# Side-chain recognition in a minibinder for the bacterial S23 ribosomal protein

The target is the S23 ribosomal protein from bacteria.

Target sequence: MDLATECYRATSGFPASETYGLTSQIRRSASSIPANIAEGHGRKLTGPFVQFLRIAQGSLKELETHLMLASRLSFLEENRLQDLLQAAEEIGKMIRSMIRRLQEKSA

Starting binder sequence: DEDLTDEQLLYKLIFFAEILALFFNNLDDSPEAMKKFKKIMKKFDENPELVDKIKNMSDEERVEFLEKLVA

All structures and outcomes described here are model-based predictions, and none has been measured experimentally.

## Step 1. Binder position 24

Against the starting design, the phenylalanine 24 to methionine variant wins on predicted affinity. Phe24 packs against target Ile26, Ala30, Leu63, Leu67 and Leu84. Methionine gives up Leu63 and a backbone hydrogen bond to target Arg27, but its flexible chain may fit this hydrophobic pocket more easily than a rigid ring. The variant becomes the parent, the design on which subsequent replacements are made.

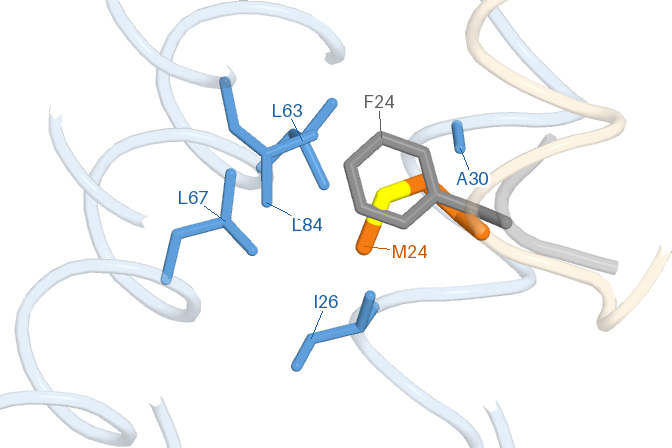
Phenylalanine 24 to methionine among target Ile26, Ala30, Leu63, Leu67 and Leu84, with the old side chain gray, the new one orange and target residues blue. In every panel, a dashed line is a polar contact in that particular model; the text counts only contacts that most of the models share.

## Step 2. Binder position 18

Glutamate 18 to serine is classed as affinity-neutral in the prediction. Glu18 rests against target Pro34, which the shorter serine only grazes, so this contact seems to contribute little. The parent stands.

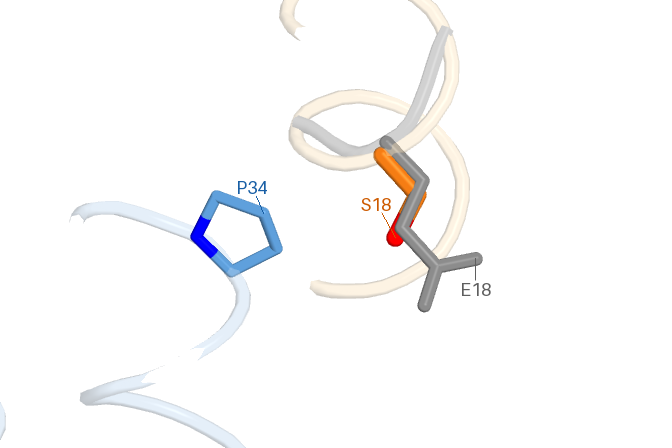
Glutamate 18 to serine beside target Pro34.

## Step 3. Binder positions 24 and 25

Methionine 24 to phenylalanine with asparagine 25 to lysine appears unfavorable to predicted binding. The ring regains target Leu63, while Lys25 loses asparagine's packing on target Arg27 and hydrogen bond to Ser31. Undoing step 1 may suffice to explain the decline, although a positive charge near Arg27 could add to it. Neither replacement is kept.

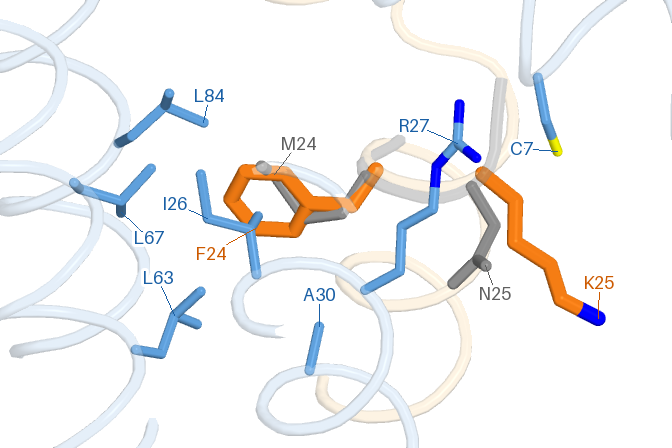
Methionine 24 to phenylalanine and asparagine 25 to lysine near target Ile26, Arg27, Leu63 and Leu84.

## Step 4. Binder position 5

As a variant of the parent, threonine 5 to aspartate is expected to bind about equally well. The pose shifts, but this loop position still hydrogen-bonds to target Arg101 through the backbone, an interaction that needs no particular side chain. Thr5 stays.

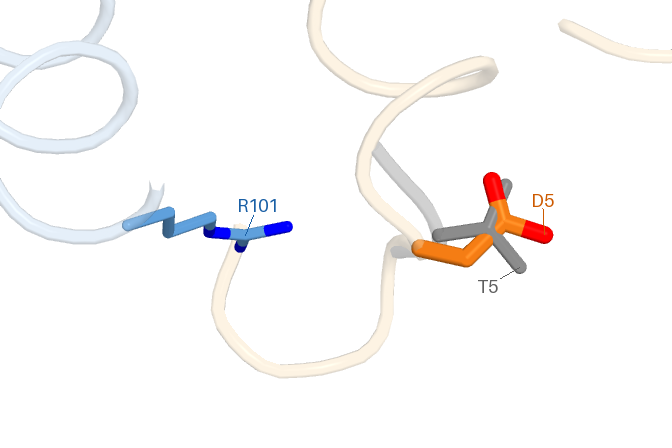
Threonine 5 to aspartate beside target Arg101.

## Step 5. Binder positions 4 and 16

The variant combining leucine 4 to threonine and phenylalanine 16 to histidine loses heavily on predicted affinity. In the parent, Leu4 makes a backbone hydrogen bond to target Arg101, and Phe16 lies against target Met94. Both replacements are more polar and may weaken hydrophobic packing, but the variant has no reliable pose to show how. It is discarded.

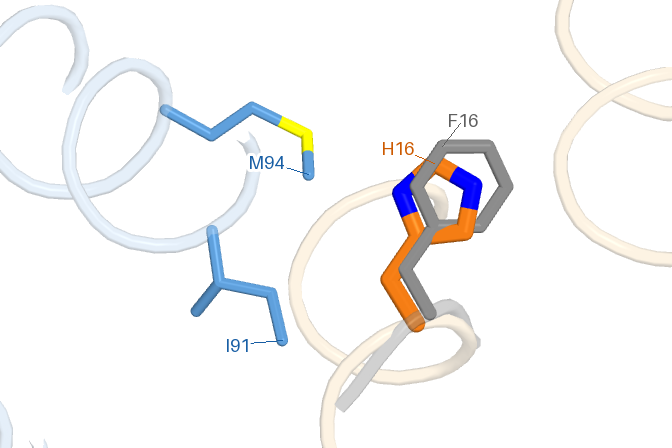
Phenylalanine 16 to histidine near target Ile91 and Met94.

## Step 6. Binder positions 1 and 9

The pairing of aspartate 1 to tyrosine and leucine 9 to phenylalanine is computed to be affinity-reducing. Asp1 makes a backbone hydrogen bond to target Arg101, and Leu9 nestles among target Met94, Ser97, Met98 and Arg101. A ring could crowd that site, though the placement of the variant is too uncertain to tell. The parent is retained.

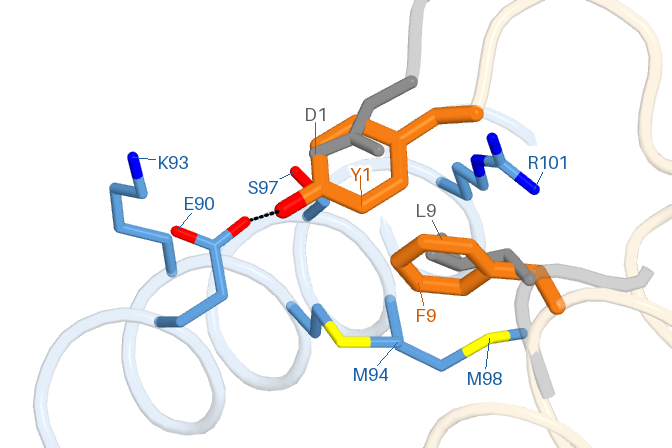
Leucine 9 to phenylalanine and aspartate 1 to tyrosine near target Met94, Ser97, Met98 and Arg101.

## Step 7. Binder positions 4 and 6

Leucine 4 to threonine with aspartate 6 to glutamate seems strongly unfavorable to modelled binding. Asp6 forms salt bridges with target Arg101 and Lys105; glutamate keeps the charge but extends its reach. No dependable pose emerges, and the variant is dropped. Thr4 is shared with step 5, which casts suspicion on it without isolating its effect.

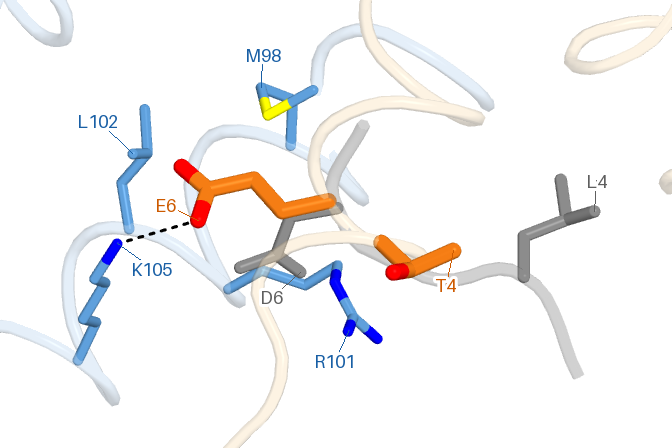
Aspartate 6 to glutamate and leucine 4 to threonine near target Met98, Arg101 and Lys105.

## Step 8. Binder positions 18 and 24

With glutamate 18 to isoleucine and methionine 24 to glutamate, the design is predicted to be a far weaker binder. Its pose is unresolved. Position 18, beside target Pro34, has already tolerated serine, so the likelier cause is the cost of burying a carboxylate where Met24 meets target Ile26, Leu67 and Leu84. The parent is unchanged.

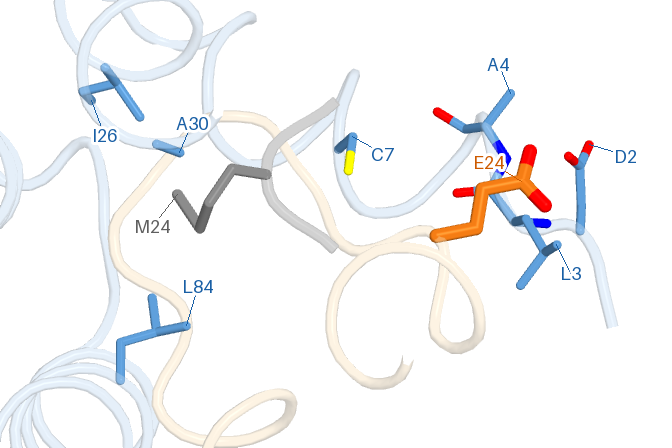
Methionine 24 to glutamate near target Ile26, Ala30 and Leu84, with the variant laid onto the earlier design's pose.

## Step 9. Binder positions 10 and 29

Against the parent, leucine 10 to tyrosine with aspartate 29 to asparagine wins on computed affinity. Leu10 packs only against target His41, whereas the broader tyrosine also reaches Ile37 and Phe49. Asn29 makes a backbone hydrogen bond to target Arg80, which Asp29 merely brushes, and binder Ile14 gains packing on target Pro34 and Ala38. Either replacement may be responsible, and both are carried forward.

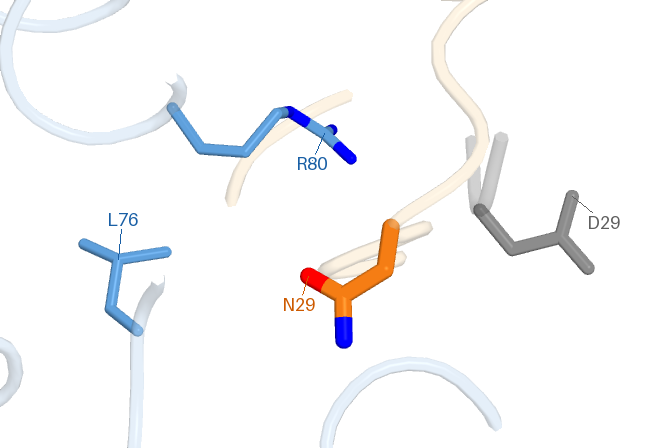
Aspartate 29 to asparagine near target Leu76 and Arg80, with the old binder laid onto the new pose.

## Step 10. Binder positions 22 and 25

The mutant carrying leucine 22 to tyrosine and asparagine 25 to valine is predicted to be affinity-neutral. Leu22 scarcely meets the target, and tyrosine finds no stable partner. Val25 trades packing on target Arg27 and the Ser31 hydrogen bond for a backbone hydrogen bond to Arg27, perhaps an even exchange. Neither is adopted.

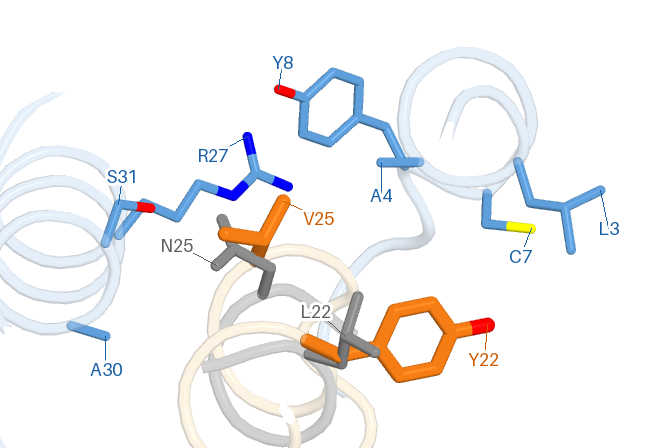
Asparagine 25 to valine and leucine 22 to tyrosine near target Leu3, Arg27 and Ser31.

## Step 11. Binder position 26

Placed in the parent, asparagine 26 to glycine seems inconsequential for predicted binding. Asn26 only skims target Cys7, Ala10 and Thr11, so removing its side chain probably sacrifices little. The parent keeps Asn26.

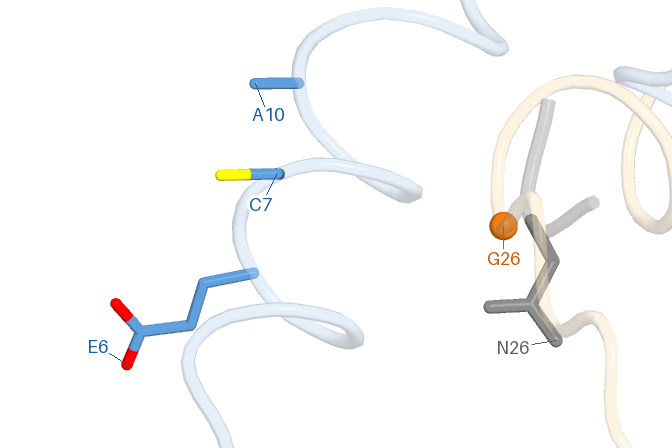
Asparagine 26 to glycine near target Glu6, Cys7 and Ala10.

## Step 12. Binder positions 10 and 21

The variant with tyrosine 10 to isoleucine and alanine 21 to lysine is expected to bind more weakly. Ile10 keeps target His41 and Phe49 but exchanges Ile37 for Met98. Lys21 adds target Ser31 to alanine's contacts with Ala30 and Pro34, while binder Asn25 loses its hydrogen bond to Ser31. Loss of the ring or crowding by lysine could each be costly. The variant is set aside.

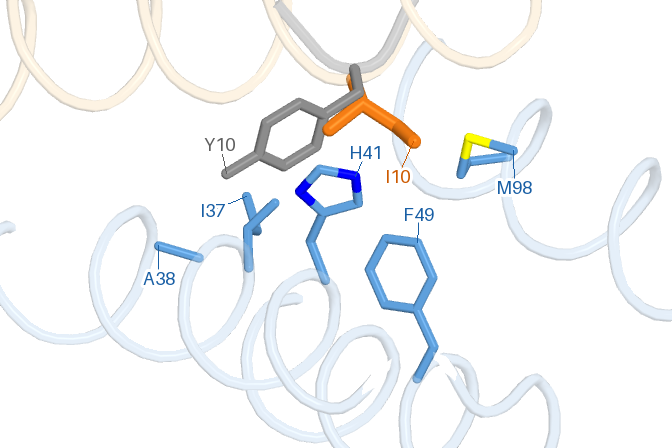
Tyrosine 10 to isoleucine near target Ile37, His41, Phe49 and Met98.

## Step 13. Binder position 25

Asparagine 25 to tyrosine ties with the parent on predicted affinity. Tyrosine still packs on target Arg27 and gains a backbone hydrogen bond to it, but forfeits the bond to Ser31. As with valine, that bond appears replaceable. The parent remains.

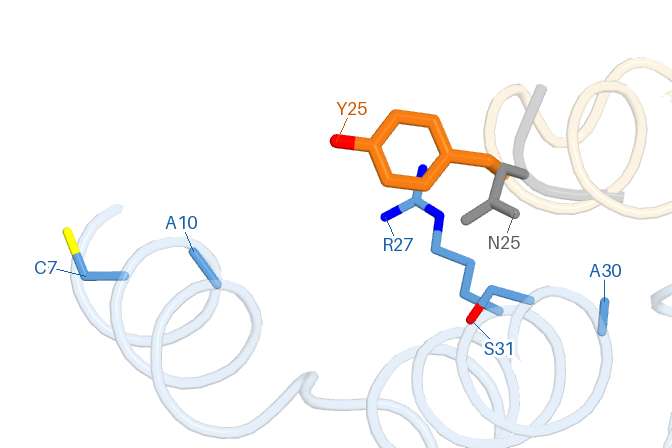
Asparagine 25 to tyrosine near target Arg27, Ala30 and Ser31.

## Step 14. Binder positions 24 and 27

Methionine 24 to leucine with leucine 27 to glycine is classed as affinity-enhancing by the prediction. Leu24 keeps methionine's current partners, target Ile26, Ala30, Leu63 and Leu84, while Gly27 abandons packing on target Ala10 and Thr11. These contacts do not explain the gain. A freer loop might let the helices settle, since binder Leu13 now reaches target Ile91 and binder Met34 reaches target Arg80. This variant becomes the parent.

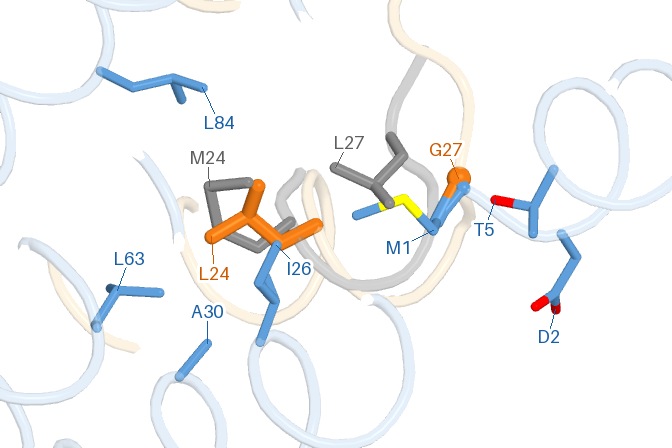
Methionine 24 to leucine and leucine 27 to glycine near target Ile26, Ala30, Leu63 and Leu84.

## Step 15. Binder positions 18 and 29

Glutamate 18 to tyrosine with asparagine 29 to leucine appears to leave modelled binding about the same. Tyr18 largely loses glutamate's contact with target Pro34. Leu29 makes a backbone hydrogen bond to target Arg80, which Asn29 only grazes in this parent, so that bond evidently needs no amide side chain. Neither replacement is retained.

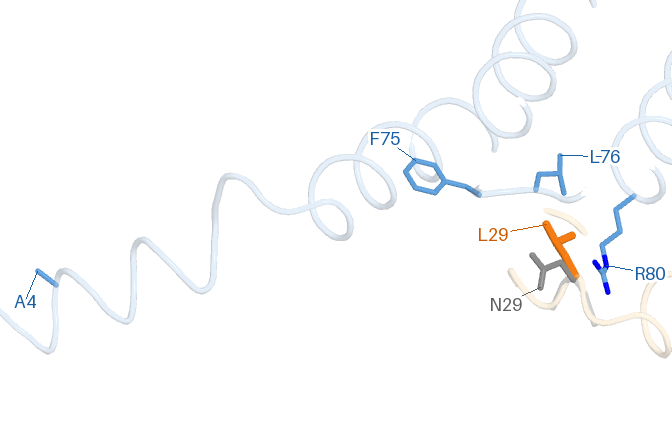
Asparagine 29 to leucine near target Phe75, Leu76 and Arg80.

## Step 16. Binder positions 14 and 25

With isoleucine 14 to leucine and asparagine 25 to glutamine, the design is predicted to be an equally effective binder. Leu14 keeps target Pro34 but loses Ile37 and Ala38. Gln25 adds a hydrogen bond to the backbone of target Arg27 and drops the one to Ser31. The effects may be small or may cancel, and the parent stands.

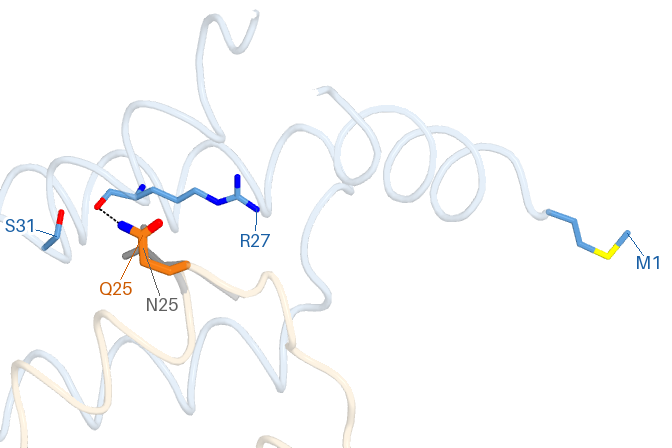
Asparagine 25 to glutamine near target Arg27 and Ser31.

## Step 17. Binder positions 16 and 25

Against the parent, phenylalanine 16 to methionine with asparagine 25 to glutamine wins by a wide margin on predicted affinity. Met16 keeps the ring's contact with target Met94 but not with Ile91. Gln25 now bonds to the backbone of target Arg27 while preserving asparagine's interactions with Arg27 and Ser31. A more pliable residue at 16 and a fuller hydrogen-bond network may both help; glutamine brings no net gain in step 16, so it cannot be credited alone. Both replacements enter the parent.

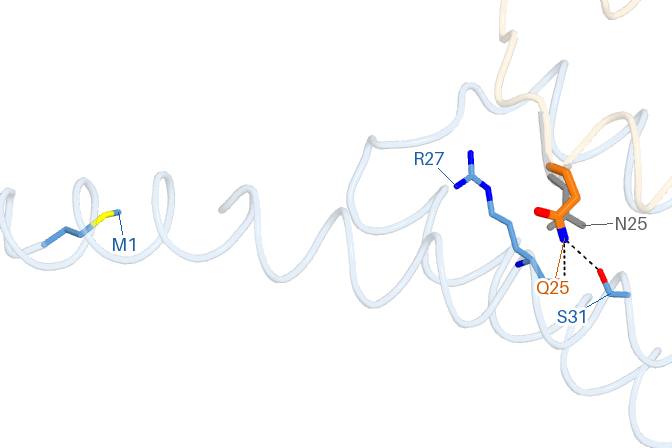
Asparagine 25 to glutamine beside target Arg27 and Ser31.

## Step 18. Binder positions 17 and 68

The mutant with alanine 17 to serine and lysine 68 to glutamate is computed to be sharply affinity-reducing. Ser17 keeps alanine's contact with target Pro34 and adds Ile91, while neither residue at 68 engages the target. The contacts leave the loss unexplained. Burying a hydroxyl among nonpolar groups is a plausible cause, but the charge reversal could act indirectly. The parent is kept.

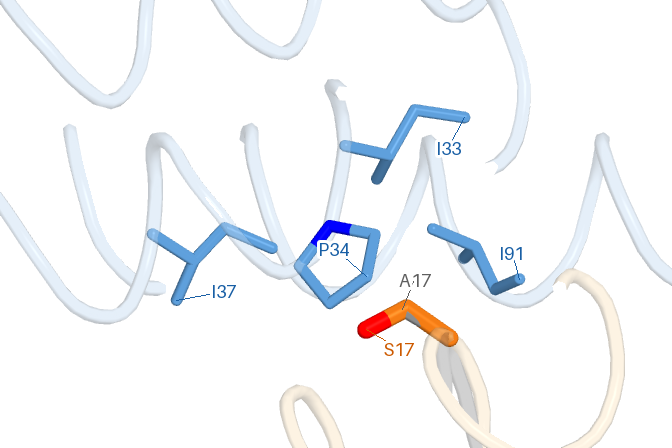
Alanine 17 to serine near target Ile33, Pro34, Ile37 and Ile91.

## The resulting design

The best design is that of step 17, carrying Tyr10, Met16, Leu24, Gln25, Gly27 and Asn29. It is predicted to bind far better than the starting design, with a confidently modelled interface.

Final binder sequence: DEDLTDEQLYYKLIFMAEILALFLQNGDNSPEAMKKFKKIMKKFDENPELVDKIKNMSDEERVEFLEKLVA

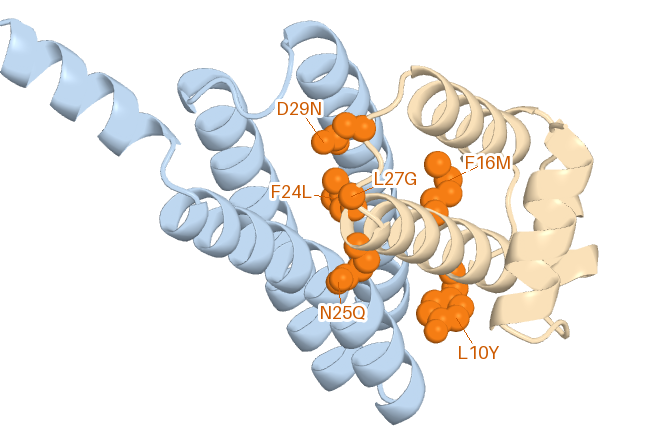
The whole final complex, with the target pale blue, the binder pale orange and side chains that differ from the start as orange spheres.

## What the target asks of a binder

The predictions favor a largely nonpolar face on the binder's first helix. Leu9, Leu13, Met16 and Leu20 cover the target stretch from Ile91 to Met98, and Tyr10 spreads over target Ile37, His41 and Phe49. Position 24 does best with leucine or methionine against target Ile26, Leu63 and Leu84. Small alanines suit positions 17 and 21, facing target Pro34 and Ala30. On the second helix, binder Met34 and Phe37 pack against target Leu84 and Ala87.

Polar contacts border this face: binder Asp6 pairs with target Arg101 and Lys105, binder Lys38 with target Asp83, and binder Gln25 with target Arg27 and Ser31. Binder positions 5, 18, 22 and 26 appear tolerant, as does 25 toward uncharged residues, and the loop accepts glycine at 27.

The predictions disfavor phenylalanine at binder position 24. Charge at 21, 24 or 25, polar residues at 4, 16 or 17, and a ring at 9 also warrant caution, although each is seen only alongside a second replacement.